# Side-chain recognition between a minibinder and a DUF6881 protein

The target is a DUF6881 domain-containing protein from Alphaproteobacteria.

Target sequence: MKSSELPIYFRLPWPEGEVPANEPSWLYYEIDKDNDAVRRSIEVFPDGRITRNSIEIEERDGRPCPSLIDTSLDDGFGDGEPLAMTEAEFEDLWQRGVDTPFWNVR

Starting minibinder: QVKIPAAYINRILPPQPEFTRKDRRELIRRTQEVFAERGGTRKGPVEQLRPIIPVLSEELAAAKARAAQ

The two are predicted to dock like this:
Amino acid sequence: MKSSELPIYFRLPWPEGEVPANEPSWLYYEIDKDNDAVRRSIEVFPDGRITRNSIEIEERDGRPCPSLIDTSLDDGFGDGEPLAMTEAEFEDLWQRGVDTPFWNVR
Amino acid sequence: QVKIPAAYINRILPPQPEFTRKDRRELIRRTQEVFAERGGTRKGPVEQLRPIIPVLSEELAAAKARAAQ
Repeated sequence: MKSSELPIYFRLPWPEGEVPANEPSWLYYEIDKDNDAVRRSIEVFPDGRITRNSIEIEERDGRPCPSLIDTSLDDGFGDGEPLAMTEAEFEDLWQRGVDTPFWNVR
Repeated sequence: QVKIPAAYINRILPPQPEFTRKDRRELIRRTQEVFAERGGTRKGPVEQLRPIIPVLSEELAAAKARAAQ
């Protein structure tokens, strides 16, 4: 999907069937089209745990993180179809998430 | 052909602080290729990726080590 067609806030219903408890069942993103980047992400797990990440969280040890994904927005979301959400819906989940960086962990 | 969201692959990559963004992009590309070769599906994608990603990550790390010599 072209990045110009992506909502700013969306969720991905990509996986089918059950997922292991330690893997996310829902993926949520806030994107920055000007920088071709994912700025924030939220993951909800089968047990209801909510984790969150951001560029600022990833940069906590001083290493630059220009995006939370390592490819372009055009290529970032597979053949899943993004489901738009409002900023308020995203912020409600964000406020409940635990800061959980993906990369640069020591 | 089923194409995995990059974010799914990123979520289950082992921490590799020595990998650049270019390295991680290459790993995602290779993972897509192997997933497709094995007839990967959306049903239980994590279990399908679990045997693939660590192997490809180790191969990339080894290739980087050889190139640095």

All structures and binding effects described here are predictions, and none has been measured.

## Helices 2 and 3 and the N-terminal loop

R25N, in binder helix 2, ranks about level with the starting design. Arg25 donates a hydrogen bond to the backbone of target Asp70, whereas the shorter asparagine only grazes target Thr71. Binder Arg21 also loses its salt bridge to target Asp70, while helix 1 picks up contacts with target Pro24, Leu68 and Ile69. These gains may offset the losses. The starting design remains the incumbent, the best design so far and the parent of the next mutant.

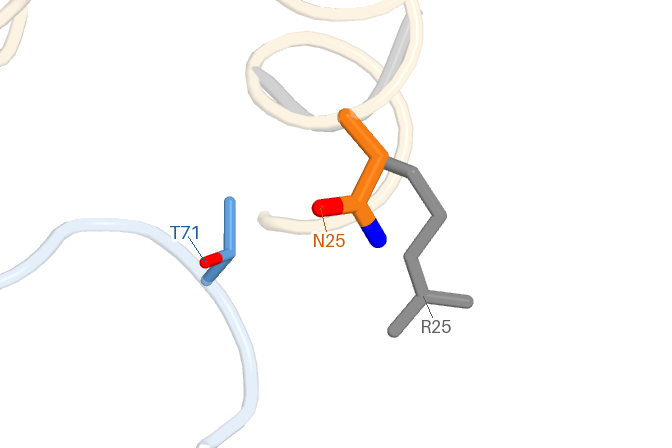
R25N beside target Thr71, with the old binder superimposed on the new pose, the old side chain in gray, the new one in orange and the target in blue. Each close-up shows one of several predicted models, with close polar atoms joined by dashes; a bond that most other predictions lack is treated as absent in the text.

P45L, in helix 3, has a positive predicted effect. Binder Pro45 rests against target Trp14. Leucine lies against target Pro15 and Glu16 instead, and its backbone forms a hydrogen bond with that glutamate. The binder also settles differently, with its Pro5 moving from target Phe77 to Asp79 and Gly80. Leucine offers a longer nonpolar side chain and frees the backbone from proline's ring, and either feature may improve the fit to this target loop. The mutant becomes the incumbent, so P45L is carried forward.

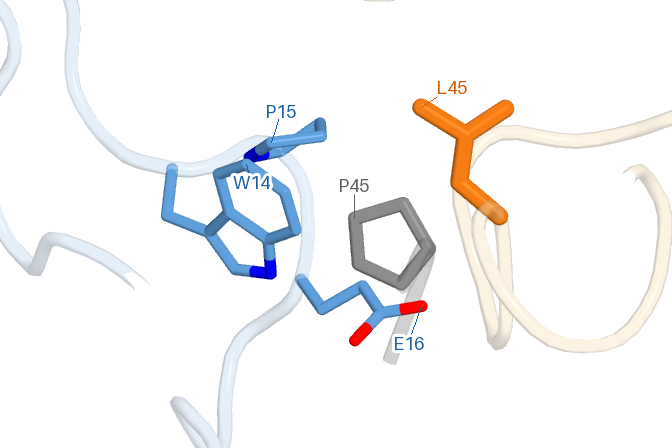
P45L with target Trp14, Pro15 and Glu16.

P5H, in the N-terminal loop, is expected to reduce affinity. Histidine keeps proline's contact with target Gly80 but exchanges target Asp79 for Leu12. Next door, binder Ala6 loses its backbone hydrogen bond to target Asp75. A plausible reading is that the rigid proline positions the start of helix 1, and that new contacts with target Asp70 do not repay its loss. Pro5 is retained.

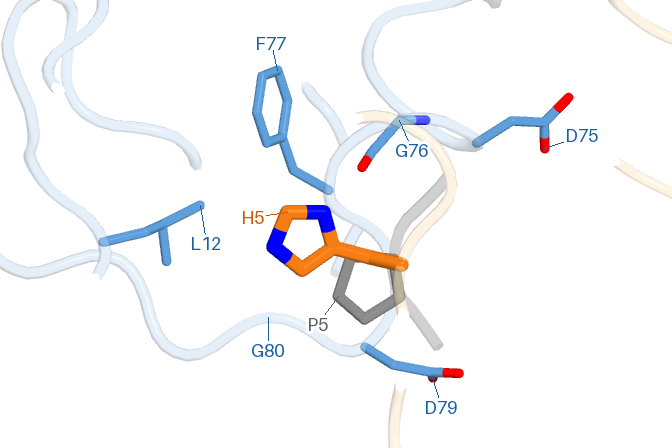
P5H among target Leu12, Asp75, Phe77, Asp79 and Gly80.

## The acidic sites facing helices 1 and 2

R11Q, in helix 1, ranks lower than the incumbent. Binder Arg11 forms salt bridges with target Glu23 and Glu43 while lying along target Pro24 and Leu27. Glutamine preserves that nonpolar contact, touches target Trp14 and hydrogen-bonds to Glu23, but it is neutral and no longer engages Glu43. The site appears to reward the combination of reach and positive charge, and arginine stays.

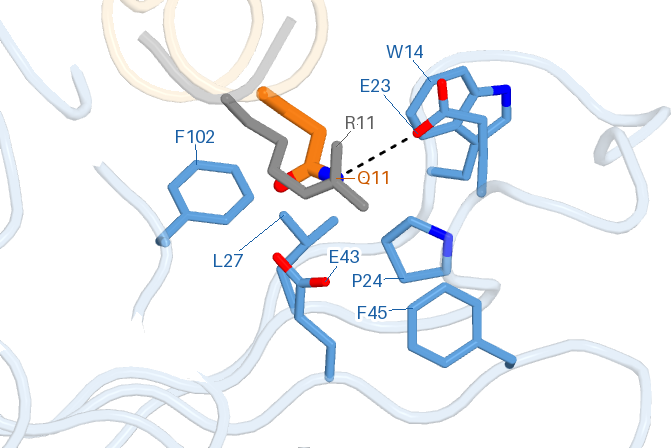
R11Q surrounded by target Trp14, Glu23, Pro24, Leu27 and Glu43.

R21K, in helix 2, leaves predicted affinity essentially unchanged. Binder Arg21 leans on target Pro66 and pairs with Asp70. Lysine does both, and adds hydrogen bonds to the target backbone at Ser67 and Ile69. Either long, flexible cation seems to satisfy this site, and since the added bonds bring no clear advantage, the incumbent stands.

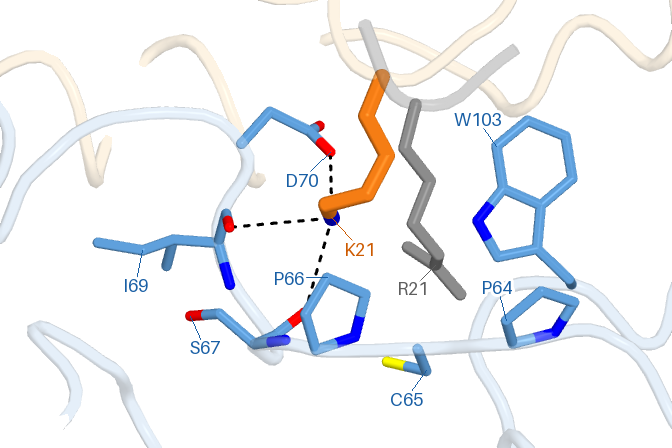
R21K beside target Pro66, Ser67, Ile69 and Asp70.

For N10I, in helix 1, the predicted effect is negative. Binder Asn10 touches target Ile69 and hydrogen-bonds to the backbone of Asp70. Isoleucine has no polar side-chain group and meets target Pro66 and Phe102 instead, while binder Ala7 loses its packing against target Gly76. The new hydrophobic contact is probably a poor exchange for a directional bond to the target backbone, and the mutation is dropped.

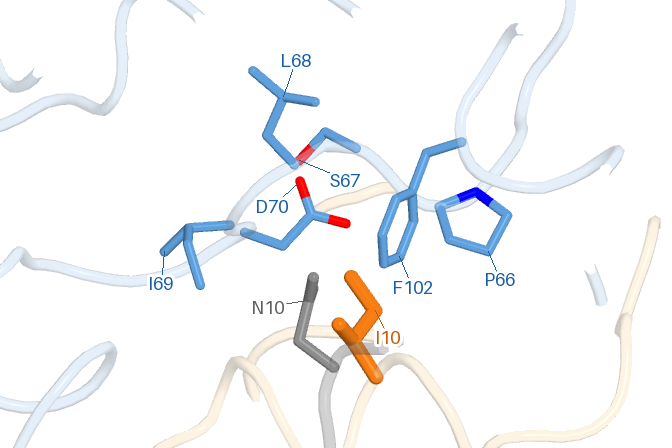
N10I with the target segment from Pro66 to Asp70 and target Phe102.

## The binder's loops

K43E, in the loop before helix 3, is predicted to be neutral. Binder Lys43 has no persistent partner on the target, and the glutamate merely brushes target Glu16 and Gly17. Even a charge reversal near an acidic residue is tolerated, presumably because the side chain remains mostly in solvent. The incumbent is unchanged.

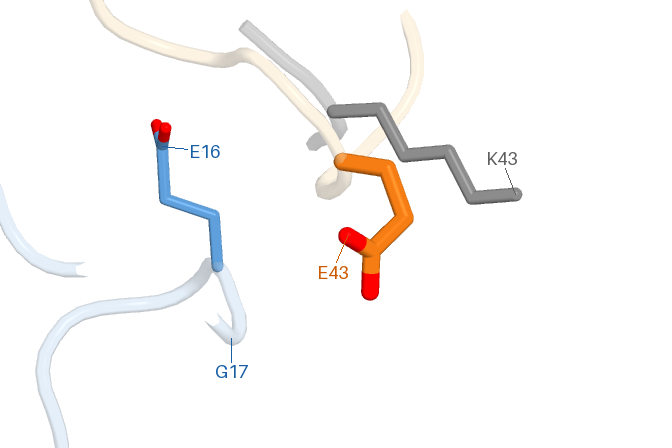
K43E near target Glu16 and Gly17.

P15L, in the loop after helix 1, ranks lower. The binder's Pro15 sits against target Phe102 and Trp103, while leucine keeps only Phe102. Binder Arg24 also parts from that phenylalanine. Proline rings pack well on aromatic faces and also restrict the backbone, so the cost could come from poorer packing or from a looser loop. The proline is kept.

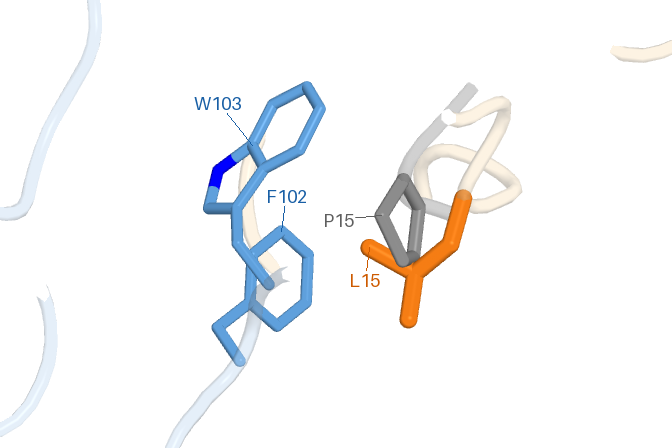
P15L with target Phe102 and Trp103.

K3R, near the N-terminus, makes no appreciable difference to expected affinity. Both lysine and arginine lie against target Asp79 and form a salt bridge with it. The larger guanidinium group apparently adds nothing to what the amine supplies, and the incumbent keeps Lys3.

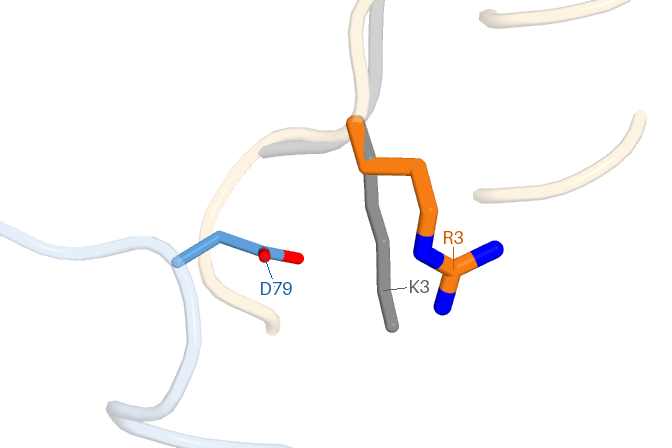
K3R next to target Asp79.

## The helical contact faces

R11Y has a strongly negative predicted effect. Tyrosine makes extensive contact, touching target Trp14, Pro24, Leu27, Ser67 and Phe102 and hydrogen-bonding to Glu43. Yet the salt bridges of binder Arg11 to target Glu23 and Glu43 are gone, and the binder is displaced, with its Pro5 leaving target Asp79 and Gly80. As with glutamine, a neutral hydrogen bond seems unable to replace the charge, and the stiff, bulky ring may account for the larger penalty. Arg11 remains.

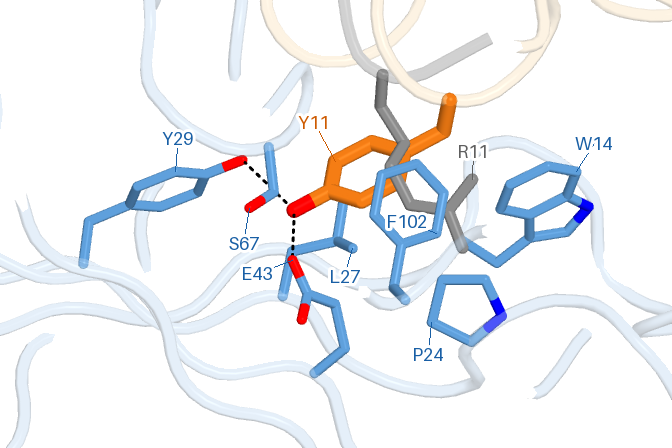
R11Y among target Trp14, Pro24, Leu27, Glu43, Ser67 and Phe102.

L45Y ranks alongside the incumbent. Tyrosine retains leucine's contact with target Pro15 but gives up the packing and backbone hydrogen bond at target Glu16. That bond alone is therefore unlikely to explain the benefit of P45L. Leucine and tyrosine share a contact with target Pro15 and a backbone free of proline's constraint, and these may matter more. Leu45 is carried on.

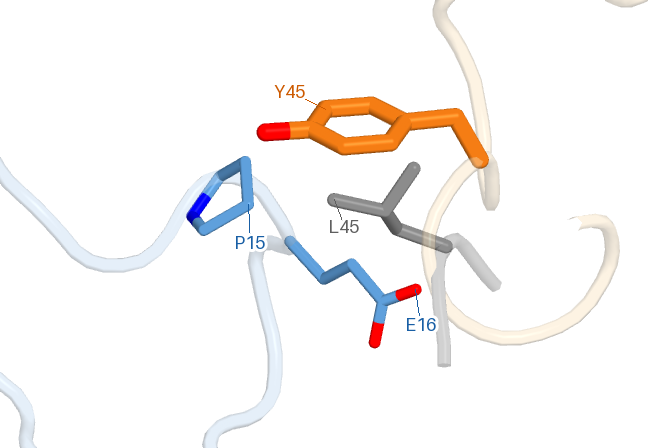
L45Y beside target Pro15 and Glu16.

I28H, in helix 2, is expected to reduce affinity sharply. Both side chains touch target Thr71, so the local contacts do not explain the result. Farther away, binder Pro5 moves from target Asp79 and Gly80 to Phe77 and Gly78, and binder Ala6 loses its backbone bond to target Asp75. Replacing a branched hydrocarbon with a polar ring may disturb the way the binder's helices are seated. The incumbent keeps Ile28.

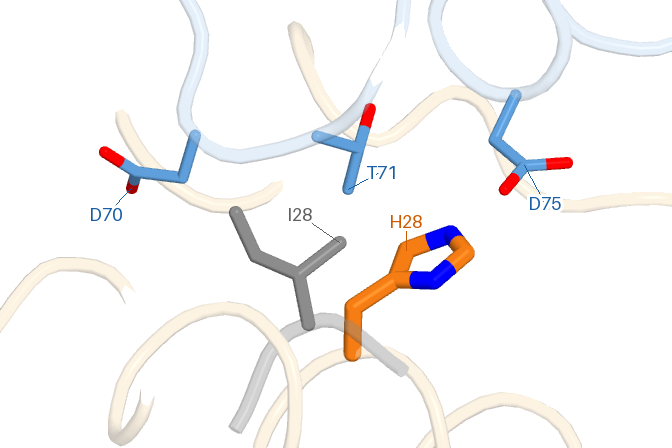
I28H with target Asp70, Thr71 and Asp75.

## Around target Trp103

For Q16L, in the loop between helices 1 and 2, the predicted effect is negligible. Binder Gln16 only skims target Trp103, and leucine finds no lasting partner. Binder Pro15 loses its contacts with target Phe102 and Trp103 at no evident cost, which suggests that the P15L penalty owes more to loop shape than to aromatic packing. Q16L is not adopted.

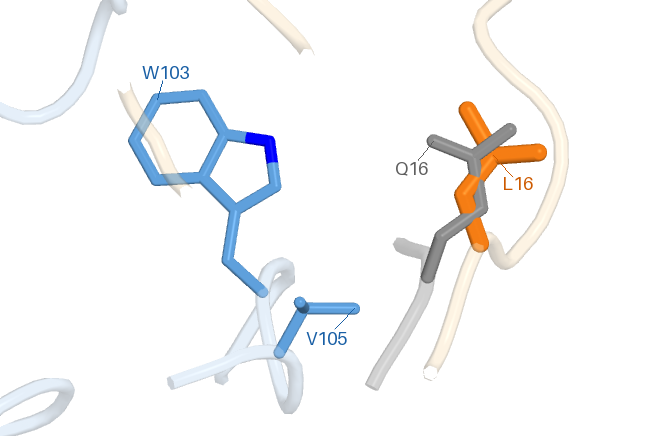
Q16L near target Trp103 and Val105.

R21Y ranks lower than the incumbent. Tyrosine lies against target Pro66, Asp70 and Trp103 and hydrogen-bonds to the backbone of Ile69, but it cannot reproduce arginine's salt bridge with Asp70. The binder's N-terminal loop also loses its packing against target Asp79 and Gly80. Because lysine is tolerated here and tyrosine is penalized, positive charge is the likely requirement. Arg21 stays.

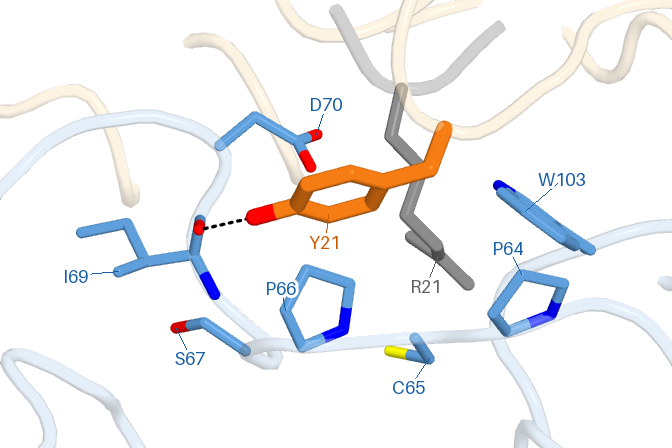
R21Y with target Pro66, Ile69, Asp70 and Trp103.

## The aliphatic positions of helix 1

I9P ranks far lower. Neither isoleucine nor proline makes sustained contact with the target at this position, so the effect is presumably indirect. Proline lacks the amide hydrogen that helical hydrogen bonding uses, and it may distort the helix that presents binder Tyr8, Asn10 and Arg11. Consistent with this, binder Ala6 loses its backbone bond to target Asp75, and binder Pro5 leaves target Asp79 and Gly80. Ile9 is retained.

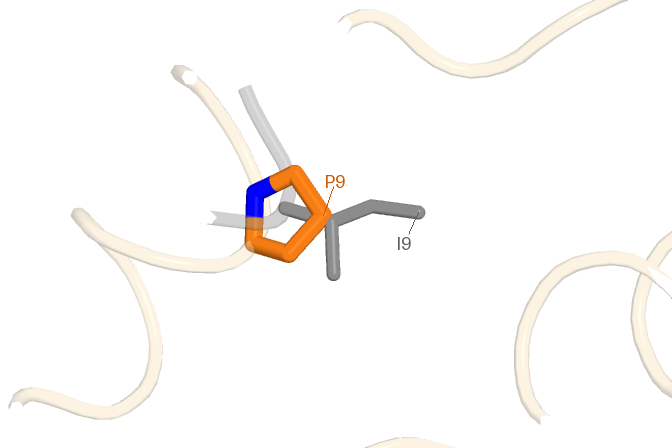
I9P, with no target residue near enough to be drawn.

I12L is expected to enhance affinity. The binder's residue 12 rests on target Trp14 both before and after the mutation. Nearby, binder Asn10 gains packing and a hydrogen bond with target Asp70, and binder Arg11 reaches target Phe102, while binder Pro15 withdraws from target Phe102 and Trp103. Leucine branches farther from the backbone than isoleucine and is generally more comfortable in a helix, so it may seat helix 1 better. This mutant becomes the incumbent.

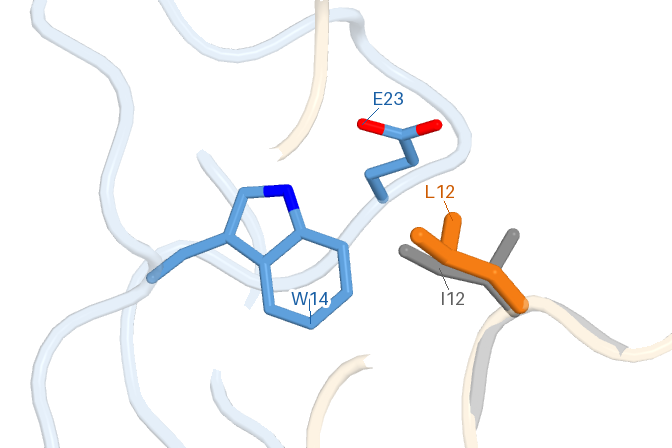
I12L beside target Trp14 and Glu23.

## The interface as a whole

The best design of the series is P45L+I12L. It ranks far higher than the starting design, and its interface is predicted with confidence.

Final sequence: QVKIPAAYINRLLPPQPEFTRKDRRELIRRTQEVFAERGGTRKGLVEQLRPIIPVLSEELAAAKARAAQ

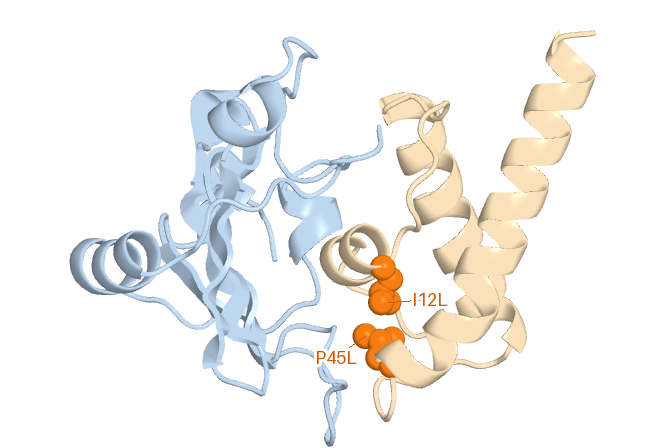
The whole final complex, with the target in pale blue, the binder in pale orange and the side chains changed by P45L+I12L as orange spheres.

The predictions favor a binder that lays an intact helix 1 across the target. In the final model, binder Ala6 and Ala7 approach closely enough for backbone hydrogen bonds with the target's Asp75–Gly76 segment, and binder Tyr8 lies among target Leu12, Trp14, Pro15 and Leu27, although no mutant tests these positions. In the same helix, the polar Asn10 is preferred to isoleucine beside target Asp70, and leucine is preferred to isoleucine at position 12, against target Trp14. Elsewhere, the models favor the aliphatic Ile28 against target Thr71, and leucine or tyrosine at position 45 against target Pro15.

The target's acidic residues are best met by long cations: arginine at binder position 11 for target Glu43, and arginine or lysine at position 21 for target Asp70. Either cation also serves at position 3, near target Asp75 and Asp79. The peripheral binder positions 16 and 43 tolerate the changes tried, as does position 25.

The predictions disfavor removing the charge at binder positions 11 and 21, even for an aromatic ring that touches more of the target. They also disfavor histidine at position 28 and the replacements tried for the loop prolines at 5 and 15. Proline's value depends on where it sits: it is favored in those loops, and best avoided at helical positions 9 and 45.